Student: The target is dinitrogenase iron-molybdenum cofactor biosynthesis protein, from Pseudomonadota.

Target sequence: MAEFPLKLAVATKDNISINEHFGHAKQFSVYSTSETGCELLETREVANYCLGQHADESAMGGILEAIKDCYAVFVARIGDGPTAKVHAIGVRAVSEYAYAAVEESLLDYAKRTAAGEEIG

Starting minibinder: MREILKDENYELFFNDSFDAYVLEIGGDTYAFEKDNGKLSLTVEGKSRPSKEALRKANIKIEEYNENPSGISLEEFVIQVVKIIIKIYKSQ

The two are predicted to dock like this:
Amino acid sequence: MAEFPLKLAVATKDNISINEHFGHAKQFSVYSTSETGCELLETREVANYCLGQHADESAMGGILEAIKDCYAVFVARIGDGPTAKVHAIGVRAVSEYAYAAVEESLLDYAKRTAAGEEIG
Amino acid sequence: MREILKDENYELFFNDSFDAYVLEIGGDTYAFEKDNGKLSLTVEGKSRPSKEALRKANIKIEEYNENPSGISLEEFVIQVVKIIIKIYKSQ
Repeated sequence: MAEFPLKLAVATKDNISINEHFGHAKQFSVYSTSETGCELLETREVANYCLGQHADESAMGGILEAIKDCYAVFVARIGDGPTAKVHAIGVRAVSEYAYAAVEESLLDYAKRTAAGEEIG
Repeated sequence: MREILKDENYELFFNDSFDAYVLEIGGDTYAFEKDNGKLSLTVEGKSRPSKEALRKANIKIEEYNENPSGISLEEFVIQVVKIIIKIYKSQ
């Protein structure tokens, strides 16, 4: 049972569209979202968590730490391996709004969630 | 982090944390990973060869996803990576 407002993390370069791959993202913007409104709370940097670095388990751990208090994380792309890790900490992984407008997508997600849909 | 190919101009390794094969070349980062059971490829970076490299690699990946027979995932990834490297070398 979801308790509103939802805290939603978004992999985005610009807070306009959901335009970052989970493993390439350098930041996650966190929104407080209800059926009728959403508000950017903060942007959390995830320095040195790039896929292309010889990152160890602590690099993934840093990304997971940055989103662990969120109901869901929104990304353009996420692989099956990282999805399992995101689910293991109780966070939903949502890619169906890839490249869509951030605020419209979050509002739609909140309405669907309030209607009882299980998404991510 | 298991190193698979290494050269002064590129490196291919497997990133255990992301379950992804990663190619670093020309300042670009390619990631091969499973997405809903299908192999997918993304690239971060804006070097000139990356658009053609991604296009040609995706043709091979689509064929693999439709018929992944007789070759291991790692062997296939290495084959695609060699295509990408060749494109970068042709400048």

Tutor: All structures and outcomes here are predictions rather than measurements, and real binding may differ.

Student: What do E11L and F13R do in the binder's second strand?

Tutor: The variant ranks about the same, so neither is kept. Position 11 has no steady target contact either way. Arginine loses F13's packing against target G52 and Q53, which suggests those contacts are dispensable here.

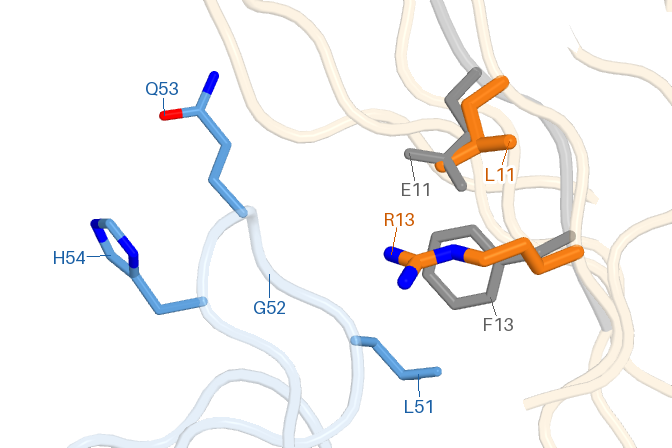
E11L and F13R beside target L51, G52, Q53 and H54, with old side chains gray, new ones orange and target residues blue. Here and below, any dashes link polar atoms that lie close in one sampled model; the text counts only contacts that most of the models share.

Student: And F18L, in a binder loop?

Tutor: It is expected to be a far weaker binder. F18 nestles against target F22, G23, L51, M60, I63 and P82, and with leucine the binder cannot be placed reliably. This hydrophobic pocket probably needs the ring's broad surface.

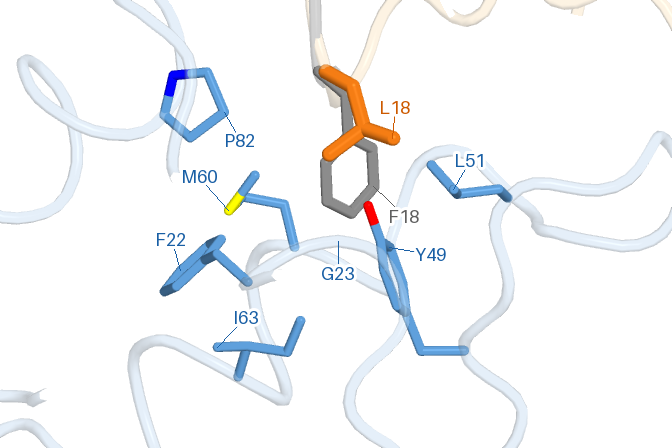
F18L among target F22, G23, L51, M60, I63 and P82.

Student: What about E24P in the third strand?

Tutor: It is predicted to be harmless but no help, and is dropped. E24 rests against target G52, whereas proline only grazes G52 and Q53. Again, that target loop seems to contribute little.

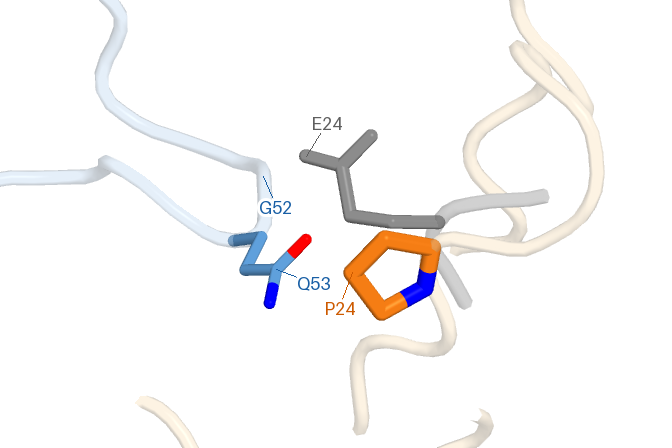
E24P near target G52 and Q53.

Student: Suppose the binder takes two loop swaps, S17K and F18M?

Tutor: That ranks lower. Lysine turns a glancing contact with target E57 into a salt bridge. Methionine reaches target C50, L51, M60 and P82, but loses F22, G23 and I63. Poorer pocket filling may outweigh the charge pair, though neither swap is isolated.

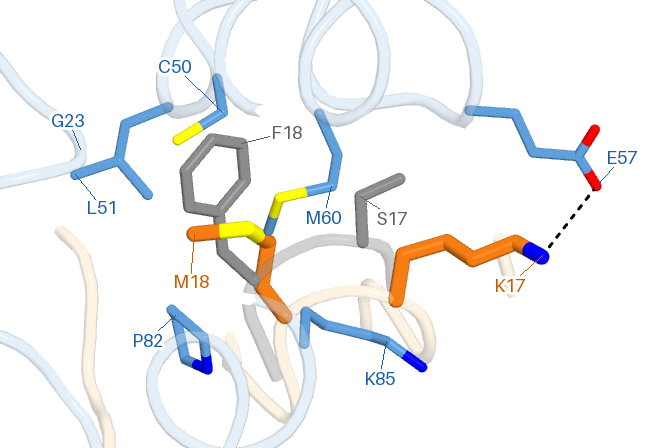
S17K and F18M with target C50, L51, E57, M60 and P82.

Student: How does E11T fare?

Tutor: The predicted effect is neutral, so E11 stays. Unlike glutamate, threonine touches target Q53 and hydrogen-bonds to it. The new bond may only repay the cost of displacing water.

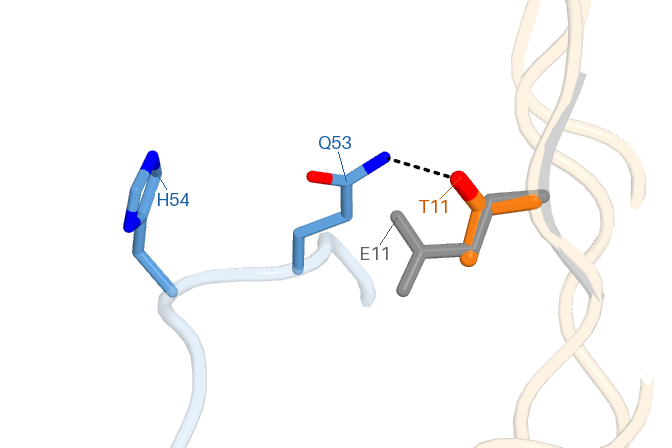
E11T beside target Q53 and H54.

Student: And F18R with K34D, in the fourth strand?

Tutor: The pair is predicted to be very harmful, leaving no trustworthy binding arrangement. Arginine would bring charge into the hydrophobic pocket, and aspartate would face acidic target D80, whose backbone bonds with binder K34. Either could be responsible.

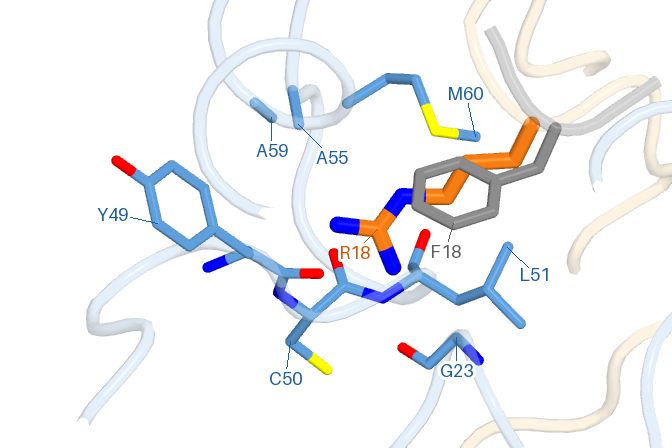
F18R, overlaid on the earlier design's pose, with target G23, Y49, L51 and M60.

Student: What does A31L do in the fourth strand?

Tutor: It ranks higher and becomes the best design so far. Alanine scarcely reaches target H24 and L51, while leucine presses against L51. The larger hydrophobic side chain probably fills a gap, although binder D19 loses contact with target G81.

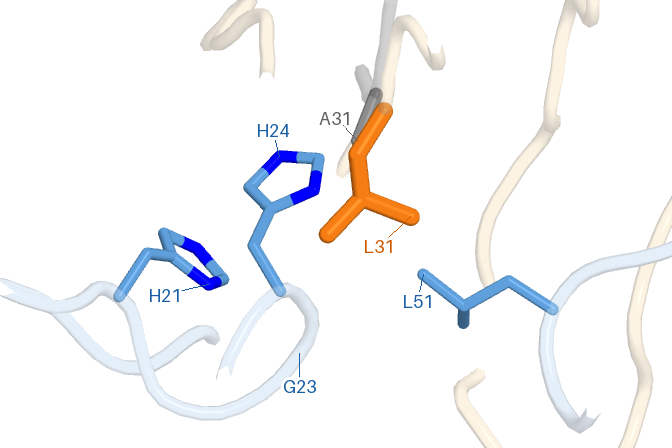
A31L near target H21, G23, H24 and L51.

Student: Building on that, what about V22F in the third strand?

Tutor: The ranking hardly moves, so valine stays. V22 lies against target L51, whereas phenylalanine only brushes G23. Binder L31 gains contact with target G23, perhaps compensating.

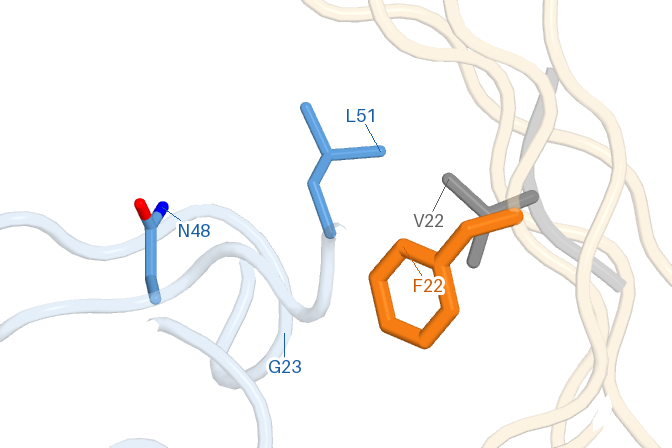
V22F with target G23, N48 and L51.

Student: What happens with N15D in the second strand and N36D in a loop?

Tutor: Together they are predicted to stabilize the complex, and both are kept. N15 only skims target C50 and L51, but D15 hydrogen-bonds to target Y49 and S58, whose hydroxyls suit a carboxylate. Position 36 retains its backbone bond to target D80. The contacts point toward D15, but the two swaps' effects cannot be separated.

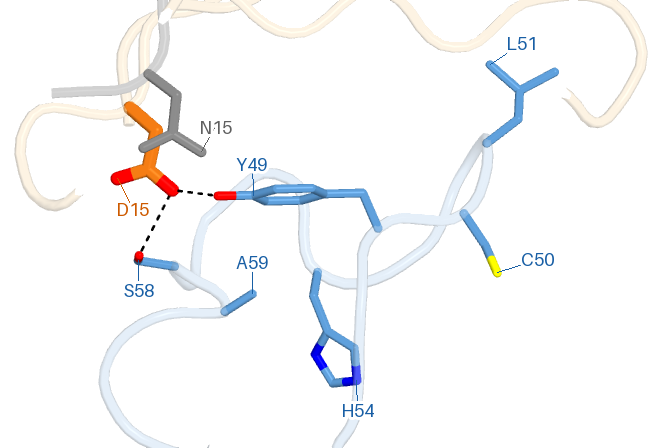
N15D beside target Y49, C50, L51 and S58.

Student: And K34R?

Tutor: The predicted effect is positive, making this the best design so far. Arginine preserves the backbone-to-backbone hydrogen bond with target D80 and adds packing against it. Its broad, positively charged tip plausibly suits that acidic neighbor.

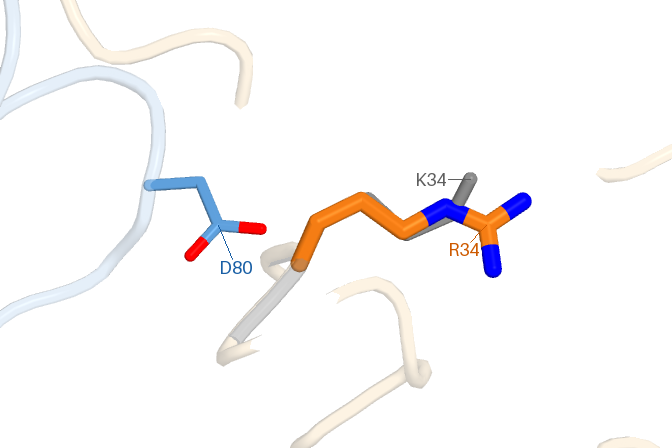
K34R next to target D80.

Student: What if V22F is paired with E33D in the fourth strand?

Tutor: That variant ranks far lower. Position 22 trades target Y49 for L51, and binder D15 loses its bond to Y49. Aspartate keeps E33's hydrogen bond to target H21 but loses the packing on G79, perhaps because it is one carbon shorter.

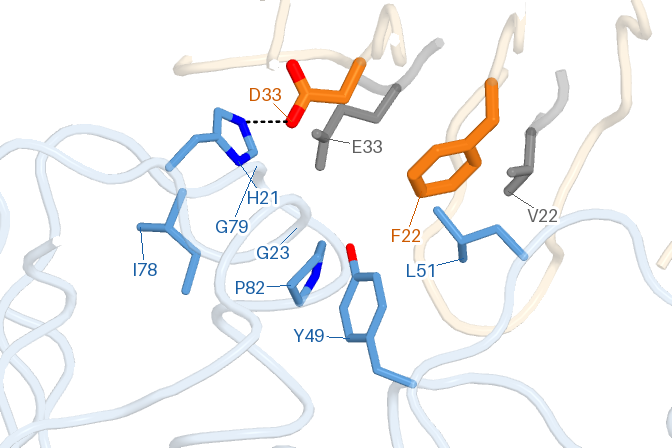
V22F and E33D with target H21, Y49, L51 and G79.

Student: How about Y10L and D15A, both in the second strand?

Tutor: They are predicted to destabilize the complex greatly. Position 10 has little target contact before or after. Alanine touches target D56 but cannot make D15's bonds to target Y49 and S58. The binder shifts, and its F18 leaves target F22. Those bonds may hold the binder in register, though Y10L could also matter.

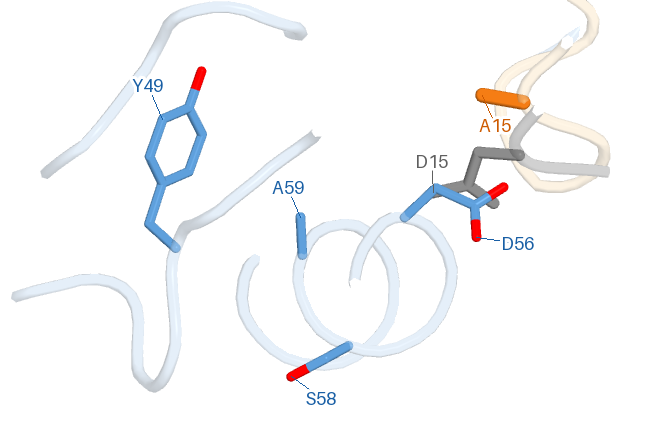
D15A near target Y49, D56, S58 and A59.

Student: And V22F alone, on the best design so far?

Tutor: It ranks about level and is not kept. Position 22 again moves from target Y49 to L51, and binder D15 again loses its Y49 bond, while binder E11 gains contacts with target G52 and Q53. This implicates E33D in the earlier pair's large drop, at least alongside V22F.

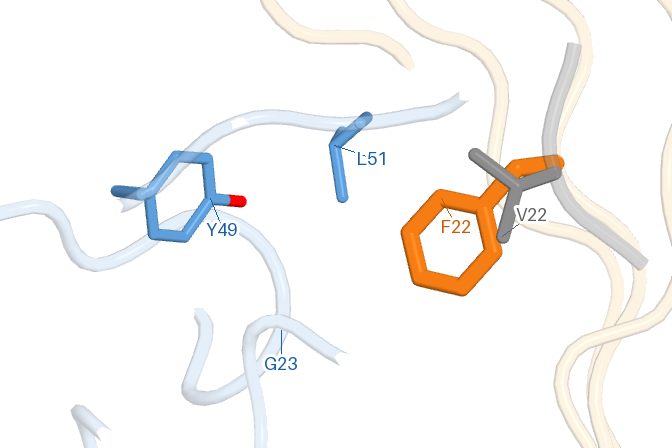
V22F beside target G23, Y49 and L51.

Student: What does T29S do in the fourth strand?

Tutor: The predicted effect is negative. Threonine sits against target H24 and Y49, which serine hardly reaches. The missing methyl group probably supplies useful packing against those rings.

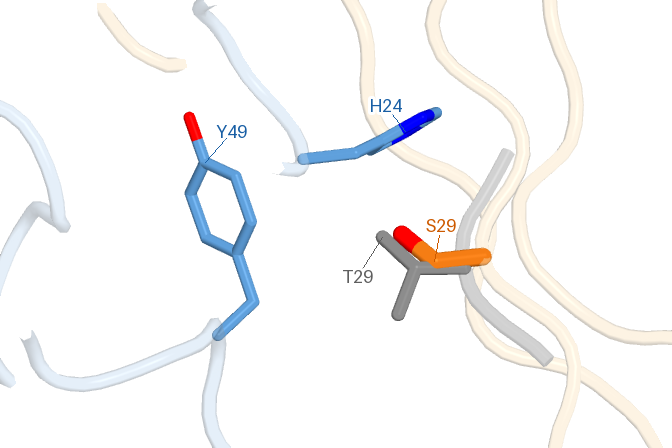
T29S with target H24 and Y49.

Student: What about R34E with D36N?

Tutor: This is expected to be a much weaker binder. R34 and D36 both make backbone bonds to target D80, but the variant has no dependable placement. Since earlier designs tolerate N36, repulsion between the new glutamate and D80 is the likelier cause, though that is an inference.

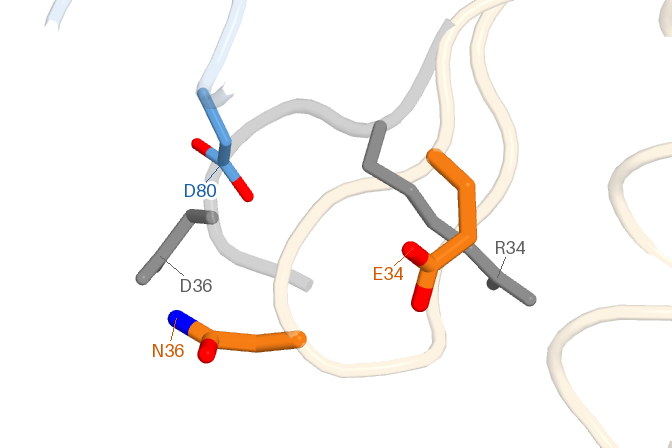
R34E and D36N, overlaid on the earlier design's pose, near target D80.

Student: And E11W with F13W?

Tutor: The pair ranks lower. W11 firms up a faint contact with target G52, and position 13 moves from target Y49 to L51 and G52. Binder D15, F18 and V22 also lose Y49. However, V22F alone sheds Y49 contacts harmlessly, so these losses do not fully explain the drop.

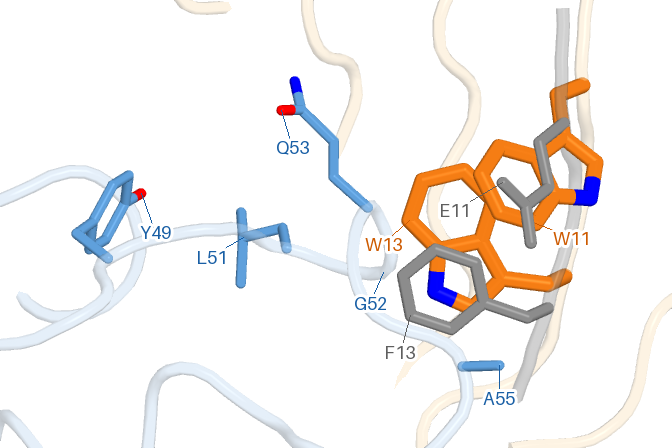
E11W and F13W among target Y49, L51, G52, Q53 and A55.

Student: Which design is best overall?

Tutor: The one carrying N15D, A31L, K34R and N36D, which ranks far higher than the start.

Final sequence: MREILKDENYELFFDDSFDAYVLEIGGDTYLFERDDGKLSLTVEGKSRPSKEALRKANIKIEEYNENPSGISLEEFVIQVVKIIIKIYKSQ

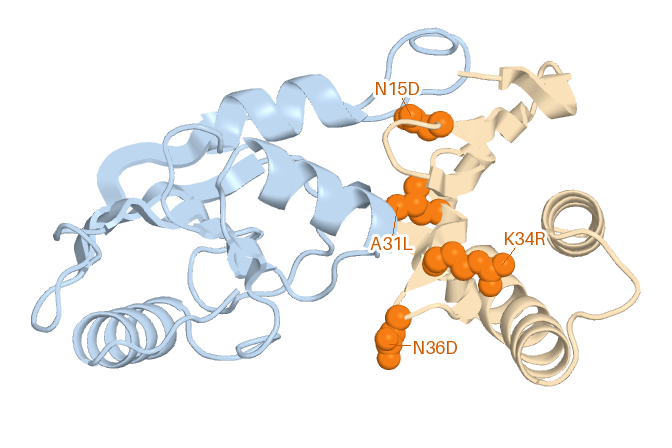
The whole final complex, with the target pale blue, the binder pale orange and side chains that differ from the start as orange spheres.

Student: So what does this target want from a binder?

Tutor: The predictions favor phenylalanine at binder position 18, filling the pocket around target F22, M60 and P82. They also favor leucine at 31, which ends up against target G23 and H24, and threonine at 29, against target H24 and Y49.

Among polar contacts, they favor arginine at 34 beside target D80, which binder positions 34, 36 and 37 hold through backbone bonds. Paired swaps also support aspartate at 15, bonding to target Y49 and S58, and glutamate at 33, long enough to reach both target H21 and G79.

They disfavor leucine at 18, serine at 29 and probably other non-aromatic residues at 18, a shorter acid at 33 or negative charge at 34. Extra contacts with target G52 and Q53 bring no predicted gain.